Researcher: The target is a GIY-YIG domain-containing protein: MNWVVYMLKCNDSSIYTGISNNLNRRLVTHVNGNGSKYVRARLPFKLIYTEERLSRSKAIKREIEIKKLDKKNKELLVKSYNKKRSHNEYF

The starting minibinder is: MTAEELIKEVDKVLKEIKELKEKHGIKDKNLERAYKYLKSEYEDFKKEYYEEGGPSKGSEEDKNDLKMWLNMLKELKEMVKEKISQ

This is the structural model for those sequences.
């Protein structure tokens, strides 16, 4: 079972980092009133980053690493992630 | 998938959720809150999308937003089905 480390861009432009083994259900939980108080207070959000990990413990370690990054470096991760998602061109 | 194909899929899943809820009388507050929220946010996006002349032609941000709504709504549909089975 794969775990996902994810980042949400909240309505105040802050970045929330979390982990889940069922990302889509976790996102529904964030909007149904049972999710993070931080996210609930800052709806709507956009999903801006995902990263798979093979275990919960590896996802936790990565989450800790990402949370230690300042906002600039989190945004560099997102920028690299977006480039990778849209890239496959031969130019 | 194109943004318009994604829009068709989101519309379809929203309709399916509505039909399941009505047929089975689902009144769970959390499911209803999620449904209303997602429907409202998606409908606002869709209105703006068409007012701007349809897809921004290869806008990856639009496609990513639509994929997020589609996946969340598919999961909401499963959560409604689970409530029906209880």
């Amino acid at each position: 079972m794969n775990w996902v480390v994810y980042m949400l861009k909240c309505n105040d432009s802050s970045i929330y980092t979390g982990i889940s083994n069922n990302l889509n259900r976790r996102l529904v939980t964030h909007v149904n009133g049972n999710g993070s108080k931080y996210v609930r207070a800052r709806l709507p959000f956009k999903l801006i980053y995902t990263e798979e990990r093979l275990s919960r413990s590896k996802a936790i370690k990565r989450e800790i690493e990402i949370k230690k990054l300042d906002k600039k470096n989190k945004e560099l991760l997102v920028k690299s992630y977006n480039k990778k998602r849209s890239h496959n061109e031969y130019f | 998938m194109t943004a318009e194909e994604l829009i068709k899929e989101v519309d379809k899943v929203l309709k399916e959720i509505k039909e399941l809820k009505e047929k089975h009388g689902i009144k769970d507050k959390n499911l209803e809150r999620a449904y209303k929220y997602l429907k409202s946010e998606y409908e606002d996006f869709k209105k703006e999308y068409y007012e701007e002349g349809g897809p921004s032609k290869g806008s990856e941000e639009d496609k990513n937003d639509l994929k997020m709504w589609l996946n969340m709504l598919k999961e909401l549909k499963e959560m409604v089905k689970e409530k029906i089975s209880q």

Modeller: All structures and outcomes discussed here are computed predictions, plausible but not confirmed by measurement.

Researcher: What do the binder replacements E41R, E75Q and L76I do?

Modeller: Predicted affinity is far lower than for the starting design, which stays the current lead. On binder helix 3, Q75 still lies against target R25 but lacks the charge for the salt bridge E75 makes. I76 gains contact with target V28, and R41, on helix 2, bonds with target E89 and Y90. Meanwhile binder Y37 leaves target L43 and P44 for F91, and binder E61 loses its salt bridge to target K46. The new contacts apparently cannot repay these losses.

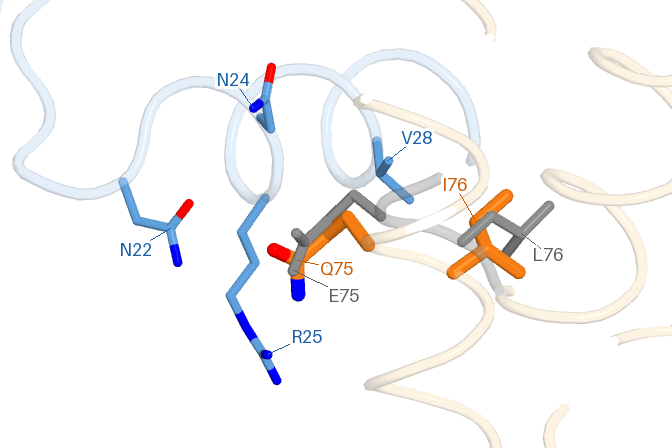
E75Q and L76I are shown near target N24, R25 and V28, with old side chains gray, new ones orange and target residues blue. Each close-up shows one of several predicted models, with close polar atoms joined by dashes; the text counts only contacts that most of the models share.

Researcher: How about N71Y, M72W and E82Y?

Modeller: That design scores far below the current lead. On helix 3, M72 normally rests against target L27, V28 and V31, E82 pairs with target R25, and N71 grazes target N24. The variant has no reliable placement, so its contacts are unknown. The bulky rings may crowd a surface that flexible methionine can follow.

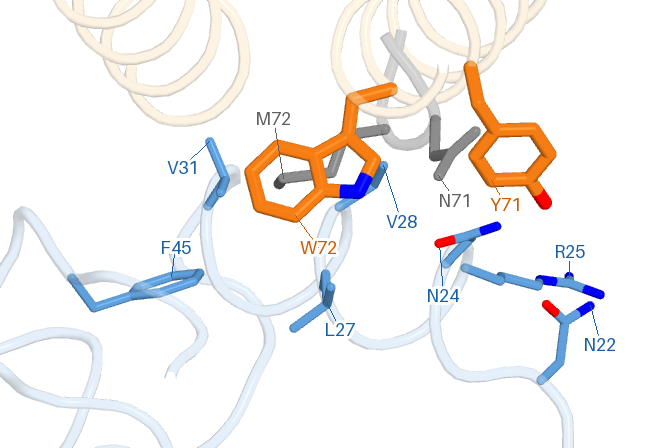
M72W and N71Y are shown with target N24, L27, V28 and V31.

Researcher: And L38S with E82D?

Modeller: The pair is expected to reduce affinity sharply. L38, on helix 2, covers target V31, which the small, polar serine hardly reaches. D82 keeps the negative charge but loses the salt bridge to target R25, probably because aspartate is one carbon shorter. Binder M68 also loses contact with target F45. Either replacement could be responsible.

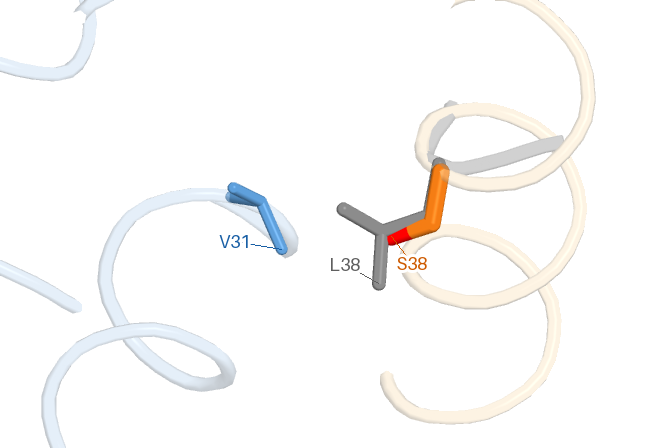
L38S is shown beside target V31.

Researcher: What happens with E61K, N71E and L76K?

Modeller: Predicted affinity is much lower. These helix 3 replacements leave the binder's position uncertain, so only the old contacts offer clues. E61 pairs with target K46, which a lysine would tend to repel. L76 sits at the edge of target V28, a nonpolar neighbour that may suit a charge poorly.

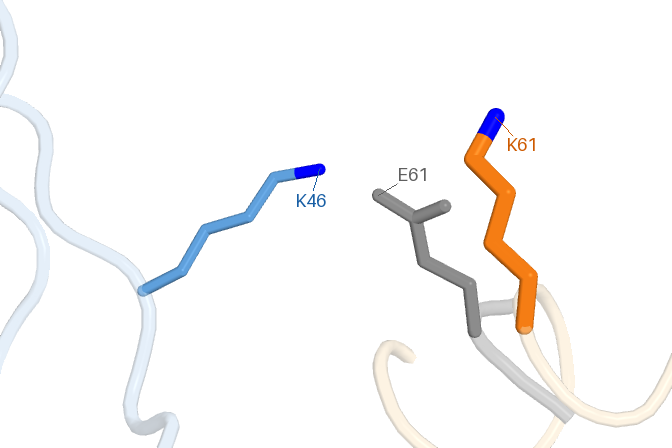
E61K is shown near target K46, with the variant laid onto the earlier design's pose.

Researcher: What about Y37R, L38F and E82Y?

Modeller: This design falls far below the current lead and cannot be placed on the target with confidence. The ring of Y37, on helix 2, normally lies across target V31, L43 and P44, a nonpolar patch that arginine probably covers less well. Tyrosine at binder position 82 also removes the charge that pairs with target R25.

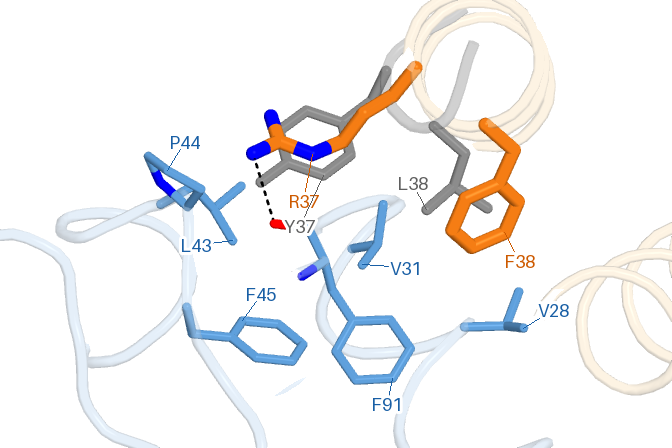
Y37R and L38F are shown with target V28, V31, L43 and P44.

Researcher: How do N30A and N64D fare?

Modeller: They are expected to enhance affinity, and this design becomes the current lead. On helix 2, alanine keeps the contact asparagine makes with target N32. On helix 3, D64 turns a hydrogen bond with target R85 into a salt bridge. Adding a complementary charge with little change in shape is the likelier explanation, though the two replacements are not separated.

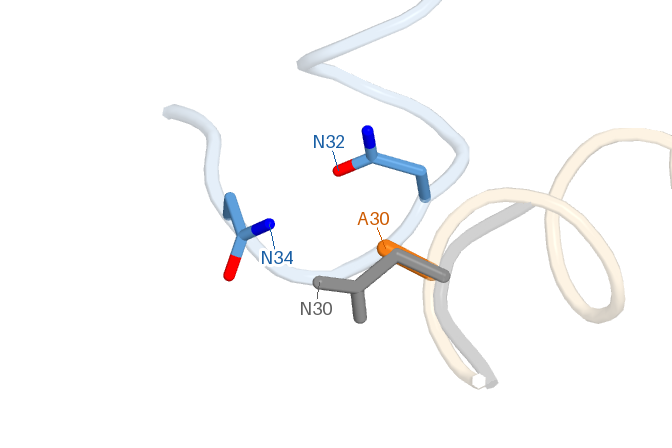
N30A is shown beside target N32 and N34.

Researcher: On that background, what do Y37R, L38F and E61F give?

Modeller: A far lower predicted affinity. R37 still reaches target V31 and L43 but misses P44, and F61 gives up the salt bridge to target K46. F38 touches target V28 as well as V31, yet binder M72 loses target V31 and binder M68 loses target F45. The larger ring at 38 may be displacing useful packing nearby.

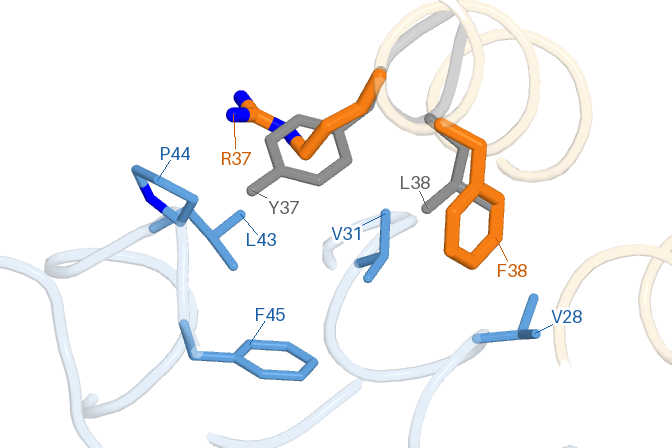
Y37R and L38F are shown among target V28, V31, L43, P44 and F45.

Researcher: And A30Y with Y37L?

Modeller: The design scores well below the current lead, with no dependable arrangement of the complex. Leucine is nonpolar but lacks the broad face that Y37 offers target V31, L43 and P44. Tyrosine might also be too large for alanine's place beside target N32.

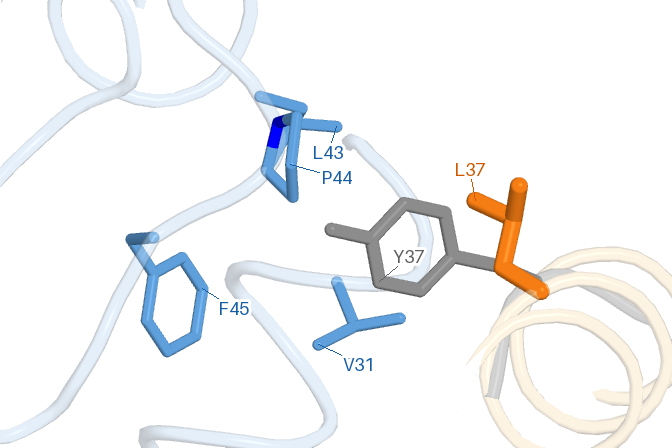
Y37L is shown with target V31, L43, P44 and F45.

Researcher: What follows from R33M, K39V and E60M?

Modeller: Predicted affinity is higher, so all three enter the current lead. On helix 3, E60 has no lasting target contact, whereas M60 lies against target N82 and S86, plausibly extending the buried surface. On helix 2, M33 stays against target N32 without arginine's hydrogen bond to its backbone, and position 39 remains off the interface. Binder E41 also settles against target P44, while binder M72 loses contact with target F45.

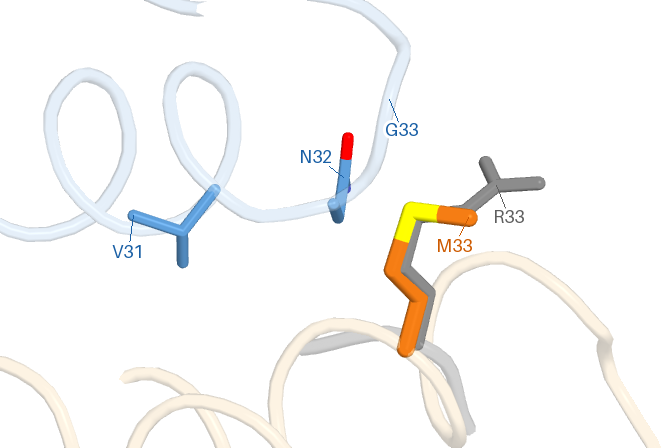
R33M is shown near target V31, N32 and G33.

Researcher: How about A30M, D64G and E75D?

Modeller: Together they are expected to reduce affinity greatly, and the modelled complex is too uncertain to read new contacts. Glycine removes the side chain that pairs with target R85 and may loosen helix 3. D75 may be too short to match glutamate's reach to target R25, while M30 adds bulk beside target N32.

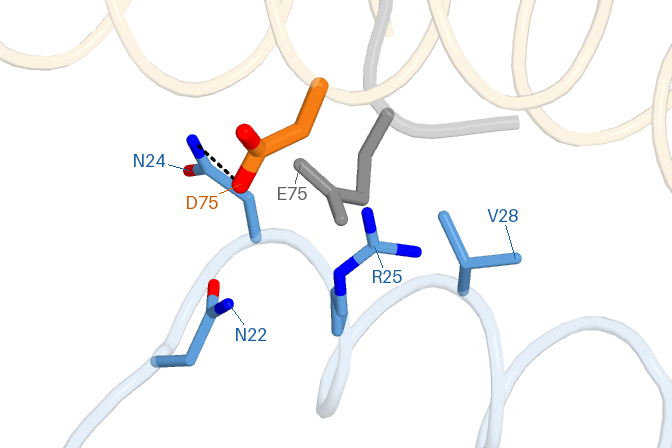
E75D is shown with target N22, N24, R25 and V28.

Researcher: What do A30S, K63N and N71S do?

Modeller: That design scores far below the current lead, and the contacts do little to explain why. S30 still touches target N32, position 71 still grazes target N24, and neither residue at 63 holds a target contact. Only binder E41's contact with target P44 disappears. Serine and asparagine favor helices less than alanine and lysine, so the binder's own structure may suffer.

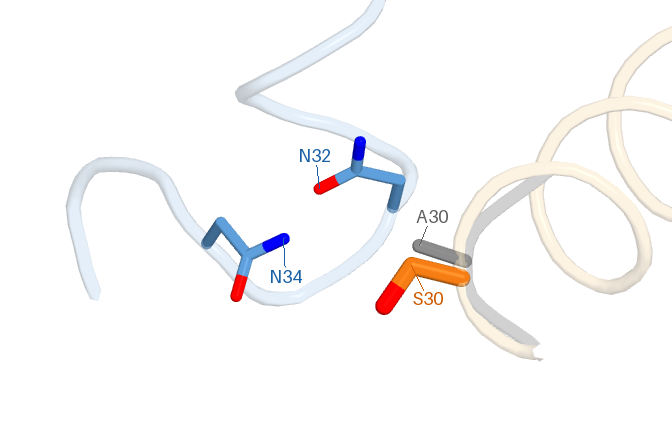
A30S is shown beside target N32 and N34.

Researcher: And K15Q, E41Q and Y42T?

Modeller: This design scores above the current lead and takes its place. Q41 rests on target P44 as glutamate does, while position 15 on helix 1 and position 42 on helix 2 stay out of regular contact. A neutral amide may suit the proline's surroundings better than a charge, but no new contact accounts for the gain.

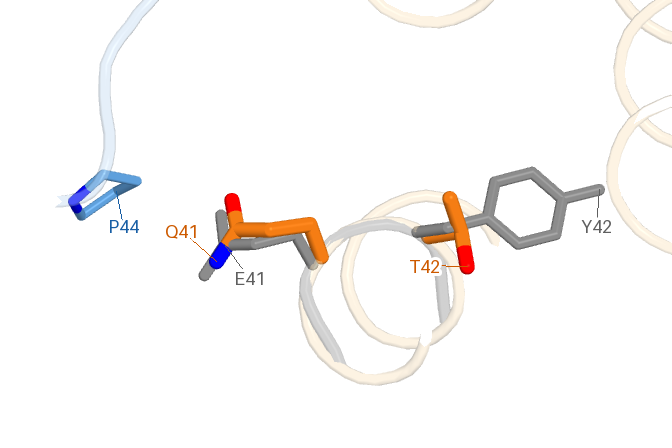
E41Q and Y42T are shown with target P44.

Researcher: What happens with E51G and D65T?

Modeller: Predicted affinity is essentially unchanged, and neither replacement is kept. Binder position 51 is in a loop and engages the target in neither form. On helix 3, T65 loses aspartate's salt bridge to target K46, but binder E61, unpaired with that lysine in the current lead, now takes it up. One acid seems able to cover for the other.

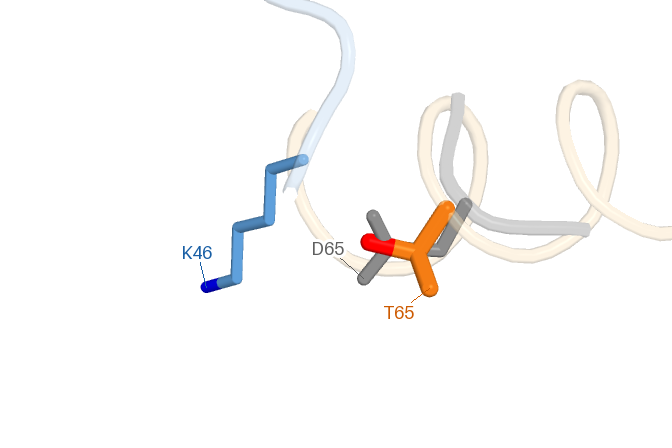
D65T is shown beside target K46.

Researcher: How does Q41V with E75R compare?

Modeller: Predicted affinity is much lower. E75 forms a hydrogen bond with target N22 and a salt bridge with target R25. Arginine keeps neither and brings a positive charge close to R25, which also loses its contacts with binder M79 and E82. Repulsion is a likely cause, although V41 losing touch with target P44 may contribute.

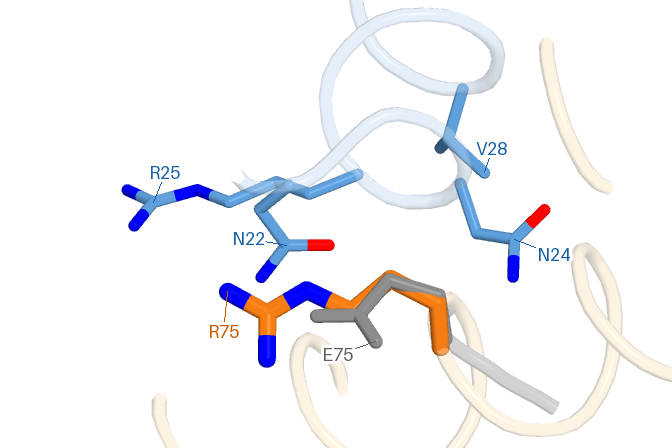
E75R is shown among target N22, N24, R25 and V28.

Researcher: What about K63V and D65W?

Modeller: They are expected to reduce affinity substantially. W65 only brushes target K46, and position 63 again makes no lasting contact. Binder Q41, M60 and M68 lose target P44, N82 and K46, respectively. Since the design with T65 holds up, the trouble may be tryptophan's bulk, or that no acid steps in to pair with K46. Losing binder K63 could matter too, as the design with N63 also fares poorly.

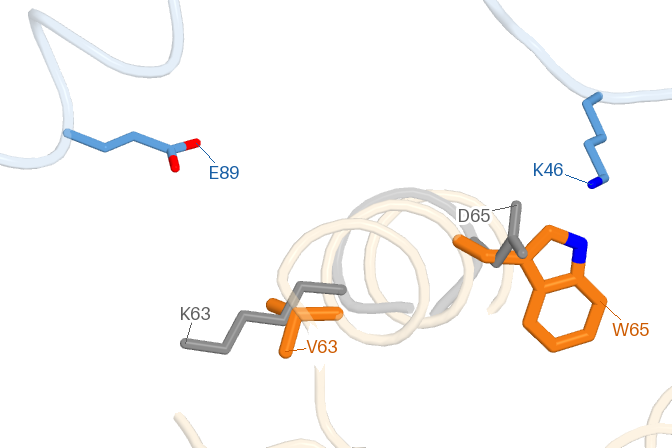
D65W and K63V are shown with target K46 and E89.

Researcher: And M33R with V39K?

Modeller: The design scores about level with the current lead, which keeps M33 and V39. R33 touches target G33 as well as N32, and K39 stays off the interface. Because this undoes the two replacements that accompany E60M at no clear cost, M60 is probably the source of that earlier gain.

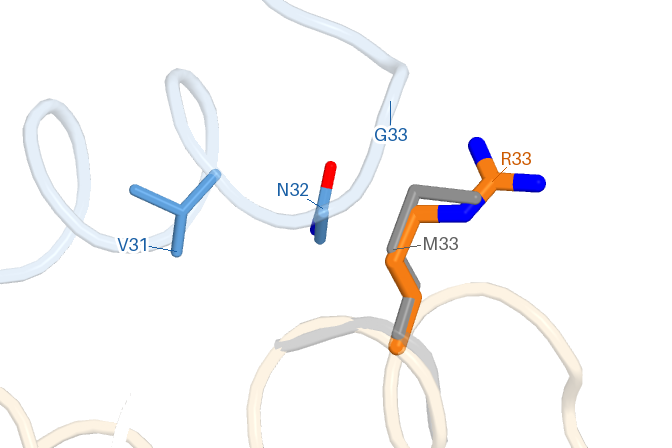
M33R is shown near target V31, N32 and G33.

Researcher: Which design is best overall?

Modeller: The current lead, carrying K15Q, N30A, R33M, K39V, E41Q, Y42T, E60M and N64D. Its predicted affinity is far higher than the starting design's, and its interface is modelled with confidence. Its sequence is: MTAEELIKEVDKVLQEIKELKEKHGIKDKALEMAYKYLVSQTEDFKKEYYEEGGPSKGSMEDKDDLKMWLNMLKELKEMVKEKISQ

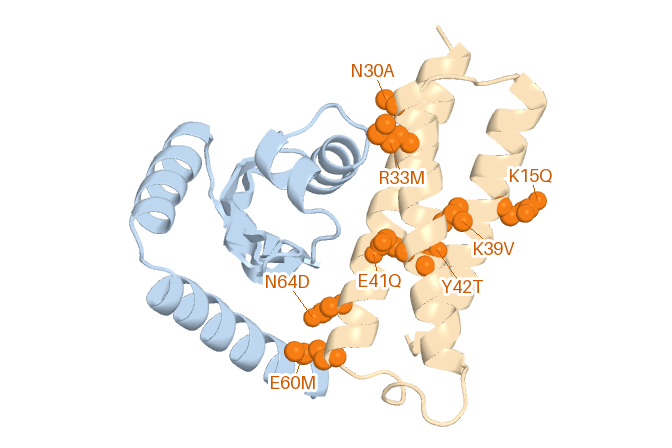
The final complex is shown with the target pale blue, the binder pale orange and side chains that differ from the start as orange spheres.

Researcher: What does this target want from a binder?

Modeller: The predictions favor a nonpolar centre bordered by acids. Binder Y37 lays an aromatic ring over target V31, L43 and P44. Flexible M68 and M72 cover target L27, V28, V31 and the stretch from F45 to L47, while M79 meets target R25 and V28. Around them, binder E75 and E82 pair with target R25, D64 with target R85, and D65, or alternatively E61, with target K46. At the edges, the favored choices are methionine at 60 against target N82 and S86, alanine at 30 beside target N32, and glutamine at 41 on target P44. Position 33 appears to accept methionine or arginine.

The predictions disfavor shortening, neutralizing or reversing the acids facing target R25, removing the ring at binder position 37, replacing L38 with serine or phenylalanine, and putting tryptophan at 65 or 72. Helix-weakening residues also look risky, even away from the target. These replacements all come in groups, so each warning about a single position remains an inference.